# Mutating a minibinder against hemerythrin

The target was hemerythrin from Telmatospirillum sp.

Target sequence: MPATPTDILMAEHRIIEKVIAAMRRFADALSSGQDVDRPALAGMVPFMRQFADAHHHGKEEHRLFPVLVACGLPAENGPVQVMCSEHEIGRQLVGDLAAAIDAYGPGAPEDARRTLAEALLAIADFYSQHIWKEDNVLFPMAGRVLDPDSVAGVLAAFSEVTMPEDQRQAFISYADGL

Starting binder sequence: RELTPEELKEAGRRGYKWVKEVYKDVELSPEQREVLERFGAGDVSEEELEKFLKEVLADFFSPEVTLEEFYRFLKKV

Predicted structure:
């Protein structure tokens, strides 16, 4: 069977989850008084903004979700709108992480370390729940409401909206190395 | 618009099926499980359905959702 739109998105979830797992490990290390790998930490915000948001959520919001609405899911007050609202919350949480990373320098005080650990866990907990809801509830619903022509249209749209391949591979390698 | 009595019963039965099939790993309190089972049996009030939607299904529906919107969603999925 060829990959469906939701298969493509779920494969990306597996990559995002590697970074989420690293966020939890970094938070634990910080809470234990340990330092974290600063290059790895610095890569988290670009990964979340470019791979997880611009690339992955961009496909959802601009290609998949409009077709789900055209196929009969509610445009407002239902799962599509709620997932879009959660994408906005995620953007805010990544902004909080960026600020916490900026405050975490050599010799950072206890408050800065605690704030960073909290920002990492907030993203990890939020995205874990968000991904679970998409994997287990929204994407199965998509499989029920999309007809074959709609599936083909979304796949074609995904092919047109891609980040540069070398950049995509760099993000995948980053996640794999965590 | 308000649901007819028959639409309300159908919303209860469809809601039961959807939760059991798609949202099956959600933890429910004993009271919430009892309410869900009554929905499956067609024992549904507007107040109970609205409360269940807003308390249990808030992960997927905004507070502004109406029972008519929820019923239309259930018919699609």
């Amino acid at each position: 069977m060829p990959a469906t739109p939701t298969d493509i998105l779920m494969a990306e979830h597996r990559i995002i989850e590697k970074v989420i797992a690293a966020m939890r490990r970094f938070a634990d290390a910080l809470s234990s008084g340990q330092d974290v790998d600063r290059p790895a930490l610095a890569g988290m915000v670009p990964f979340m903004r470019q791979f997880a948001d611009a690339h992955h959520h961009g496909k959802e919001e601009h290609r998949l979700f409009p077709v789900l609405v055209a196929c009969g899911l509610p445009a407002e007050n239902g799962p599509v709108q709620v997932m879009c609202s959660e994408h906005e919350i995620g953007r805010q949480l990544v902004g909080d992480l960026a600020a916490a990373i900026d405050a975490y320098g050599p010799g950072a005080p206890e408050d800065a370390r605690r704030t960073l650990a909290e920002a990492l866990l907030a993203i990890a907990d939020f995205y874990s729940q968000h991904i679970w809801k998409e994997d287990n509830v929204l994407f199965p619903m998509a499989g029920r409401v999309l007809d074959p022509d709609s599936v083909a249209g979304v796949l074609a749209a995904f092919s047109e909206v891609t980040m540069p391949e070398d950049q995509r591979q760099a993000f995948i390698s980053y996640a794999d190395g965590l | 618009r308000e649901l007819t009595p028959e639409e309300l019963k159908e919303a209860g039965r469809r809601g039961y099926k959807w939760v059991k099939e798609v949202y099956k790993d959600v933890e429910l309190s004993p009271e919430q499980r009892e309410v869900l089972e009554r929905f499956g049996a067609g024992d549904v009030s507007e107040e109970e359905l609205e409360k269940f939607l807003k308390e249990v299904l808030a992960d997927f529906f905004s507070p502004e959702v109406t029972l008519e919107e929820f019923y239309r969603f259930l018919k699609k999925v």

Every structure and binding outcome here was predicted from a modeled interface rather than measured.

## 1. S62A+E64V+V65L+K76W

In the starting design, which served as the first reference, binder loop residue S62 hydrogen-bonded to target N77, including backbone to backbone. Binder V65 rested against N77 and E64 grazed it, while K76 in helix 4 touched target G72.

Predicted affinity fell sharply relative to the reference. The complex could not be modeled reliably, leaving no new contacts to inspect. Losing the serine hydroxyl beside N77 may have contributed, but no mutation was isolated.

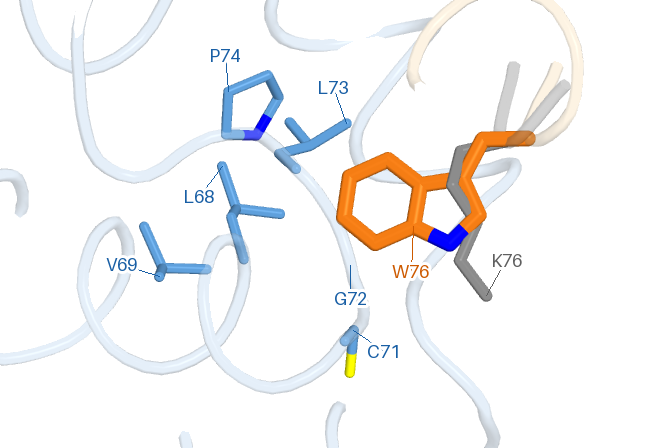
K76W overlaid on the reference pose near target C71, G72 and L73, with the old side chain gray, the new one orange and target residues blue. Each close-up shows one of several predicted models, with close polar atoms joined by dashes; a bond that most other predictions lack is treated as absent in the text.

## 2. E21D+D59G+E64K+E69Q

Binder E21 in helix 1 formed a salt bridge with target R144, and loop residue D59 formed one with target K133. Binder E64 skimmed target N77, to which E69 in helix 4 hydrogen-bonded.

This variant was predicted to bind less strongly than the reference. D21 kept its bridge, K64 stayed peripheral, and Q69 added a hydrogen bond to target E76's backbone. G59 retained only a backbone hydrogen bond to K133. Binder Y23 also left target W132 and V137, and binder F60 left target P79, so reduced nonpolar contact was one plausible cost.

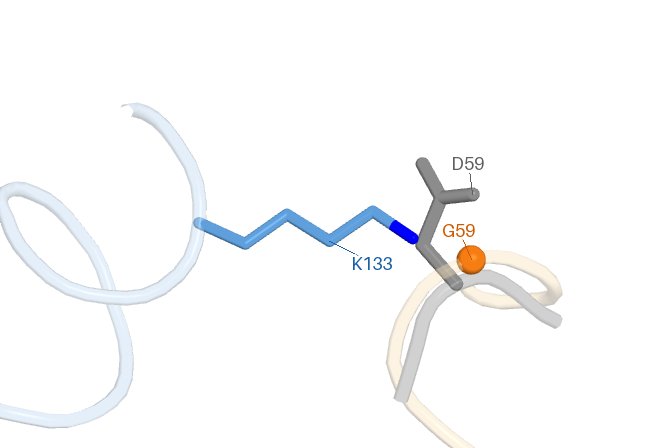
D59G beside target K133.

## 3. Y23E+D25W+D59I+F60S

All four binder positions lay in loops. Y23 touched target W132 and V137, D25 touched W132, and D59 paired with target K133. F60 spanned target P79, M83, K133 and V137.

The mutated form was predicted to perform much worse than the reference, and its placement was uncertain. Exchanging two aromatic rings for polar groups plausibly removed cover from a largely hydrophobic surface.

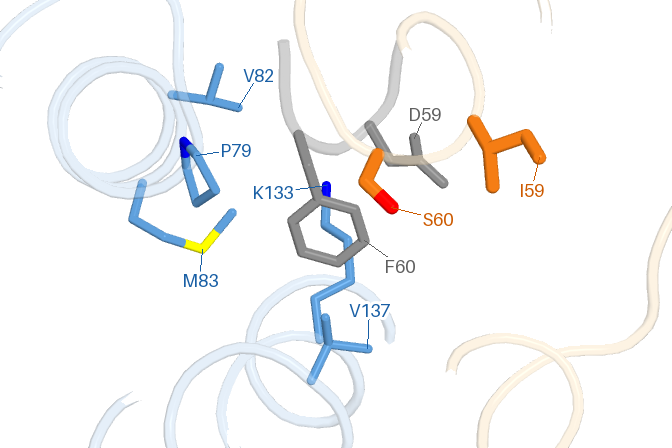
F60S and D59I overlaid on the reference pose near target P79, M83, K133 and V137.

## 4. D59K+F60W+F61L+F73Y

Binder D59 and F60 both met target K133, and neighboring F61 lay against target G78 and P79. Binder F73 in helix 4 covered target L73, P74, P79 and M141.

The variant was expected to bind the target far worse, with no dependable binding geometry. Lysine at 59 could have repelled K133, and leucine at 61 lacked a flat ring. With four simultaneous changes, none could be judged individually.

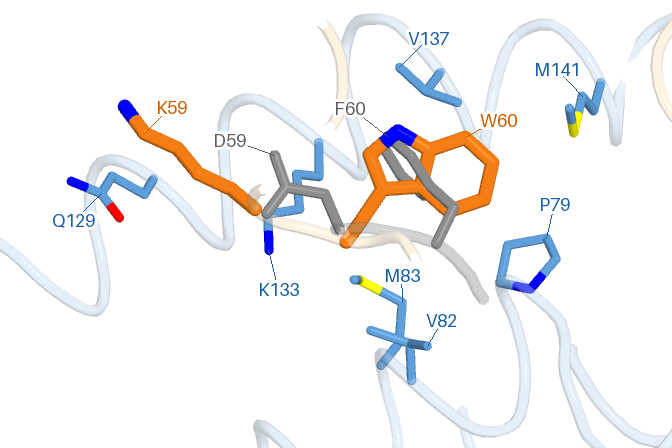
F60W and D59K near target P79, K133 and V137.

## 5. Y23M+F60M+E64Q+E69K

Binder Y23 and F60 shared target V137, while binder E64 and E69 bordered target N77, the latter through a hydrogen bond.

Modeling suggested that these mutations greatly loosened binding versus the reference, and gave no trustworthy arrangement. Methionine is hydrophobic but more flexible than a ring and may have fitted less well, although the two charge changes could also have mattered.

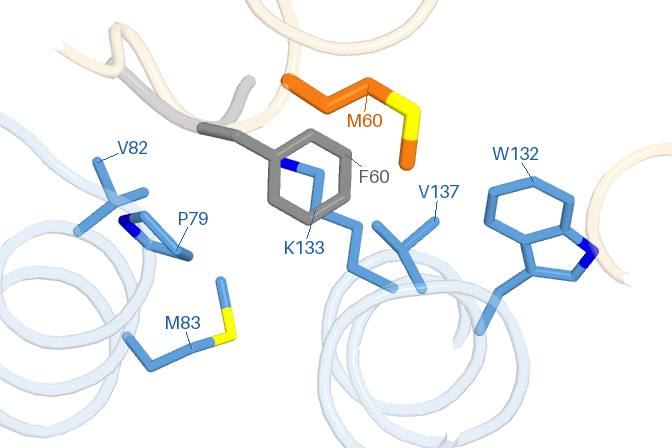
F60M near target P79, M83 and V137.

## 6. V22I+Y23F+F61M+V65L

Binder V22 in helix 1 and the adjacent Y23 touched target V137. Binder F61 covered target G78 and P79, and V65 met target N77.

Computed affinity dropped steeply relative to the reference, and the binder's position was unresolved. All four replacements were hydrophobic, which suggested that shape mattered as well as nonpolar character.

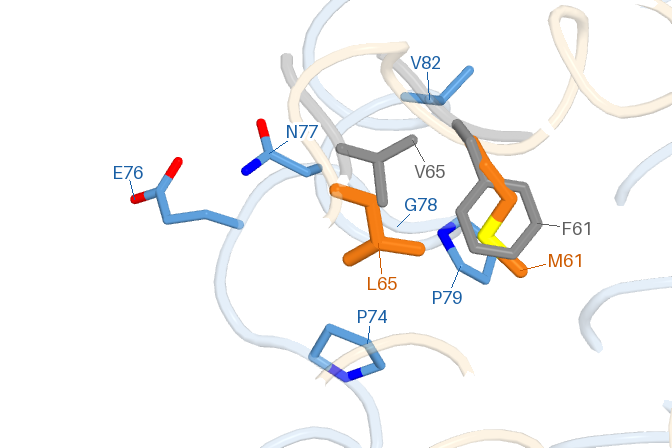
F61M and V65L near target N77, G78 and P79.

## 7. D59P+S62Y

Binder D59 engaged target K133 through both charge and backbone, while binder S62 hydrogen-bonded to target N77.

The variant was predicted to bind much less strongly, and no reliable complex emerged. Proline restricts the backbone and tyrosine needs far more room than serine, so either could have distorted the loop carrying binder F60 and F61.

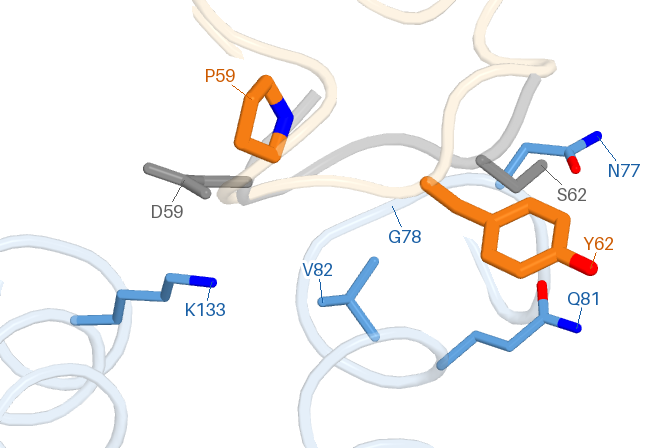
S62Y and D59P near target N77, G78 and K133.

## 8. V22Y+D59A+E69D+V77D

Binder V22 touched target V137, D59 paired with target K133, and E69 bonded to target N77. The binder's terminal V77 rested on target M141 and made a backbone hydrogen bond to target R144.

This form was predicted to fare far worse than the reference, without settling into a credible position. Crowding from tyrosine at 22, or an aspartate charge against nonpolar M141, were possible causes.

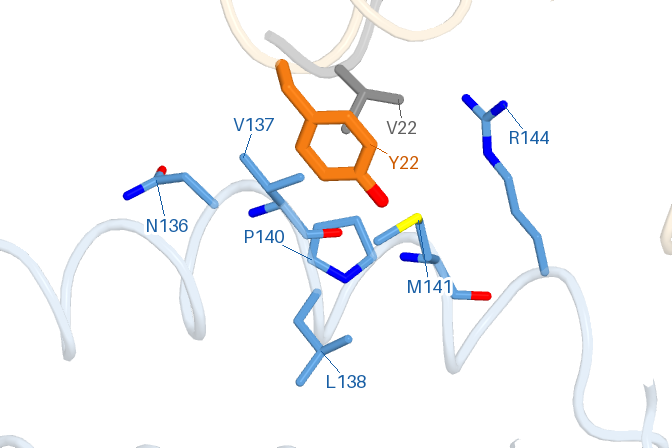
V22Y overlaid on the reference pose near target V137, M141 and R144.

## 9. F61W+F73V

The rings of binder F61 and F73 converged on target P79. F61 also touched target G78, and F73 reached target L73, P74 and M141.

The variant was computed to bind much worse. W61 kept both of its partners, but V73 lost P79 and M141. Binder F60 gained contact with target L138 and M141, and binder E69 lost its bond to target N77. Valine was likely too short to span the patch, though tryptophan may have shared the blame.

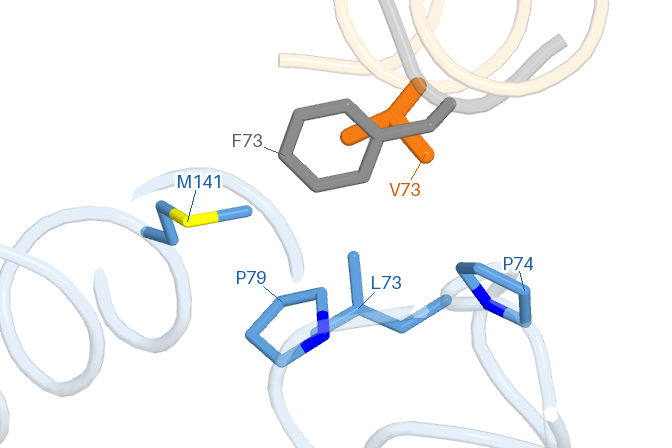
F73V near target L73, P74, P79 and M141.

## 10. V26E+L53I

Neither binder V26, in a loop, nor L53, in helix 3, made sustained contact with the target.

The modeled complex suggested tighter binding than the reference, and this variant became the new reference. E26 and I53 had no lasting target partners either. Binder Y23 actually lost target W132 and V137, and binder F60 lost target M83. The contacts did not explain the gain, which might have arisen indirectly through the binder's fold.

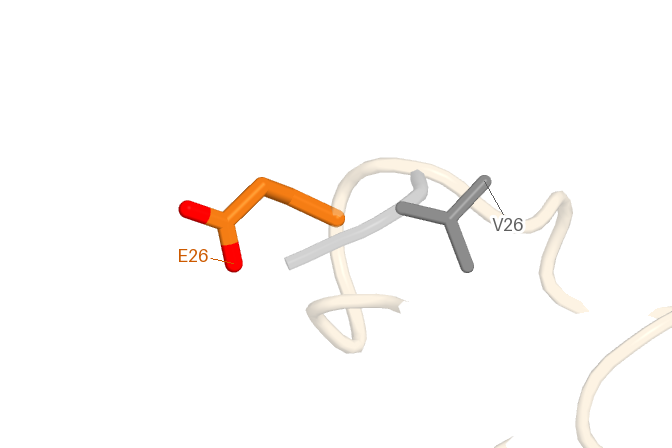
V26E, with the old binder overlaid on the new pose and no target residue close enough to draw.

## 11. F61M

Binder F61 still lay across target G78 and P79.

For this variant, predicted affinity fell far below that of the reference. M61 kept P79 but lost G78, and binder D59 came near the like-charged target E86. Because glycine has no side chain, it leaves backbone exposed, which a broad ring probably covered better than a slender methionine.

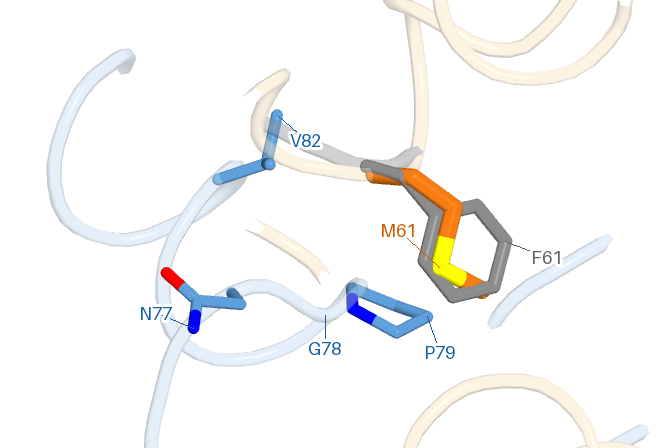
F61M near target G78 and P79.

## 12. D59L

In the reference, binder D59 leaned against target K133 and formed a salt bridge with it.

The D59L variant was expected to bind less strongly. L59 made only a backbone hydrogen bond to K133. A hydrophobic side chain seemed less suited than aspartate to the neighborhood of a charged lysine.

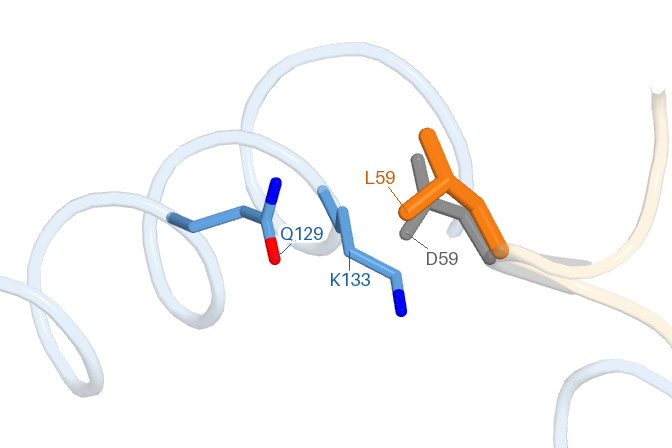
D59L near target Q129 and K133.

## 13. V22L+F73I

Binder V22 touched target V137, while binder F73 bridged target L73, P74, P79 and M141.

This form was predicted to perform far worse than the reference. L22 kept V137, but I73 held only P74 and M141. Binder F60 and F61 also lost P79, and binder E21 lost its salt bridge to target R144. As with valine, a smaller branched residue at 73 accompanied poorer coverage of P79, though V22L may have contributed.

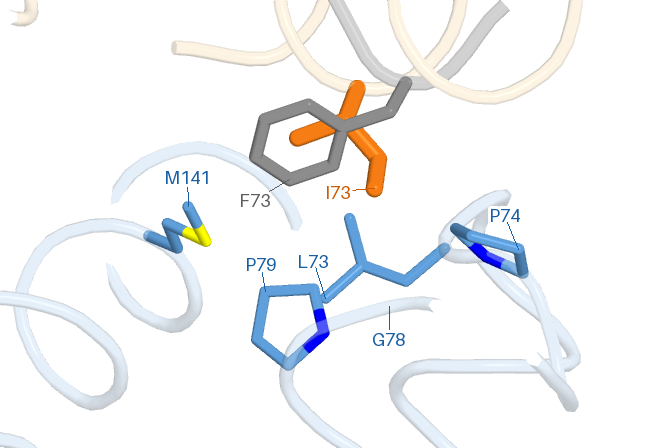
F73I near target L73, P74, P79 and M141.

## 14. F60Y

Binder F60 now touched target P79, K133 and V137.

The F60Y variant was predicted to bind better, and it became the reference, retaining V26E+L53I. Y60 kept K133 and V137 but lost P79, while binder D59 approached the like-charged target E86. These changes did not account for the improvement. A ring with a polar tip may have suited the boundary between lysine and valine, but no new hydrogen bond appeared.

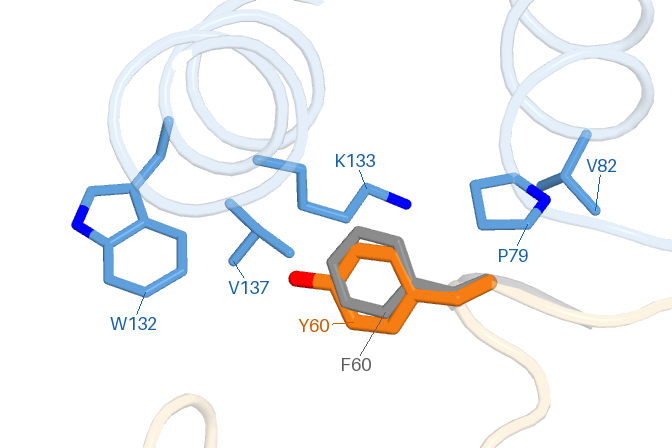
F60Y near target P79, K133 and V137.

## 15. F61Y+E69A

Binder F61 covered target G78 and P79, and binder E69 hydrogen-bonded to target N77.

Modeling suggested that this pair substantially loosened binding versus the reference, and the docking was uncertain. Tyrosine may have pushed a hydroxyl into a snug nonpolar site, while alanine could not supply the side-chain hydrogen bond. The two effects could not be separated.

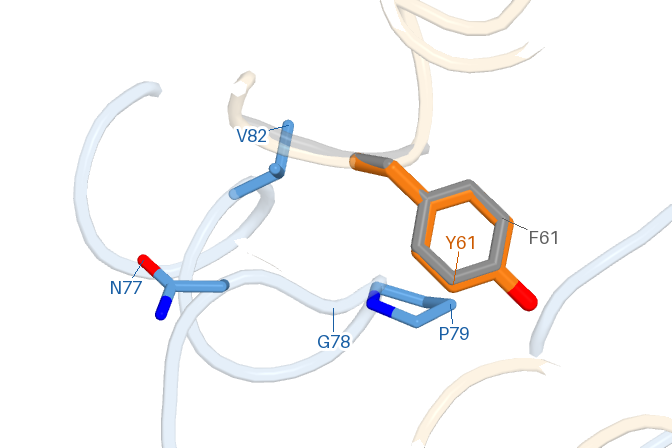
F61Y near target N77, G78 and P79.

## 16. Y60W+E64S+V65M+K76V

Binder Y60 touched target K133 and V137. Binder E64 brushed target N77 and V65 rested against it. Binder K76 touched target G72 and hydrogen-bonded to target C71's backbone.

Predicted affinity rose, making this variant the reference. W60 added target P79 to its contacts, S64 remained marginal, and M65 kept N77. V76 gave up the C71 bond but kept G72 and gained target V145. Binder D59 moved away from target E86 and exchanged its K133 salt bridge for a backbone hydrogen bond.

Broader hydrophobic contact plausibly helped, although no single mutation could be credited. Tryptophan at 60 had also appeared in variant 4, so its effect seemed to depend on the accompanying changes.

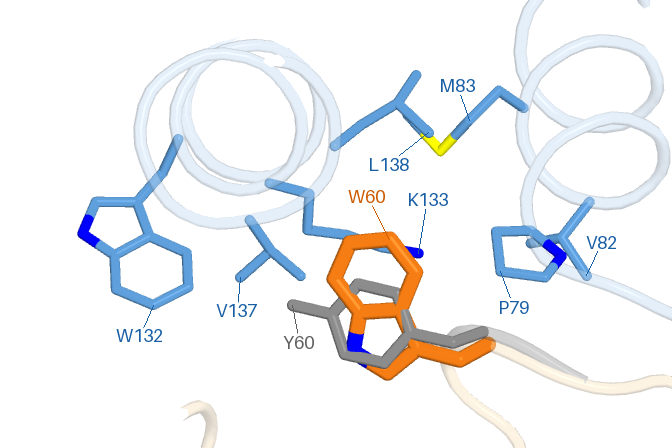
Y60W near target P79, K133 and V137.

## 17. M65K

Binder M65 lay against target N77, close to the hydrogen bonds made by binder S62.

The M65K variant was predicted to bind much less strongly, and the reference stood. No dependable complex was available to explain why. Lysine resembles methionine in length, so the cost may have come from placing a charge in a partly sheltered site.

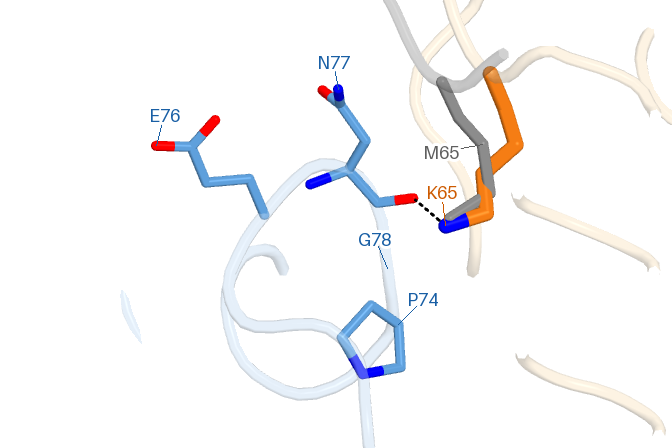
M65K near target P74, E76 and N77.

## The final design and the target's preferences

Variant 16 was the best overall, carrying V26E+L53I+F60W+E64S+V65M+K76V. It was predicted to bind far better than the starting design, with a confidently modeled interface.

Final binder sequence: RELTPEELKEAGRRGYKWVKEVYKDEELSPEQREVLERFGAGDVSEEELEKFIKEVLADWFSPSMTLEEFYRFLKVV

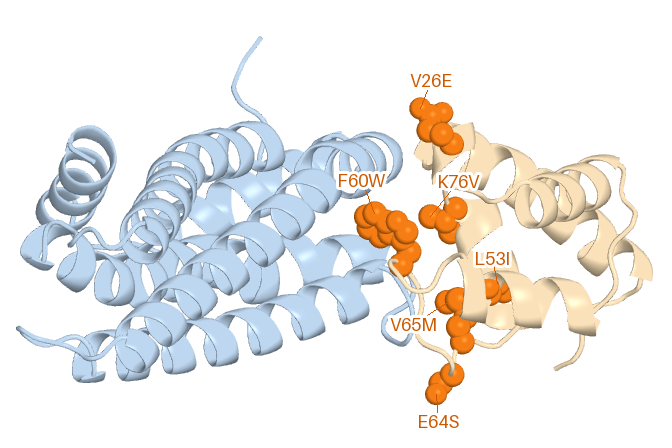
The final complex, with the target pale blue, the binder pale orange and side chains that differ from the start as orange spheres.

The predictions favored three binder aromatics around target P79. Position 60 did best with tyrosine or, alongside other changes, tryptophan, reaching target K133 and V137. Phenylalanine was preferred at 61, over target G78 and P79, and at 73, across target L73, P74, P79 and M141.

Hydrophobic side chains extended this patch: binder W18 and V77 on target M141, V22 on target V137, and V76 on target G72 and V145. At target N77, the favored arrangement was a small hydrogen-bonding serine at binder 62 and an uncharged valine or methionine at 65. Aspartate was preferred at 59, although its salt bridge was absent from the final model.

The clearest things to avoid, each tested alone, were methionine at 61, lysine at 65 and, less severely, leucine at 59. Smaller branched residues at 73 and replacements of S62 also accompanied large predicted losses, but only in combination with other mutations.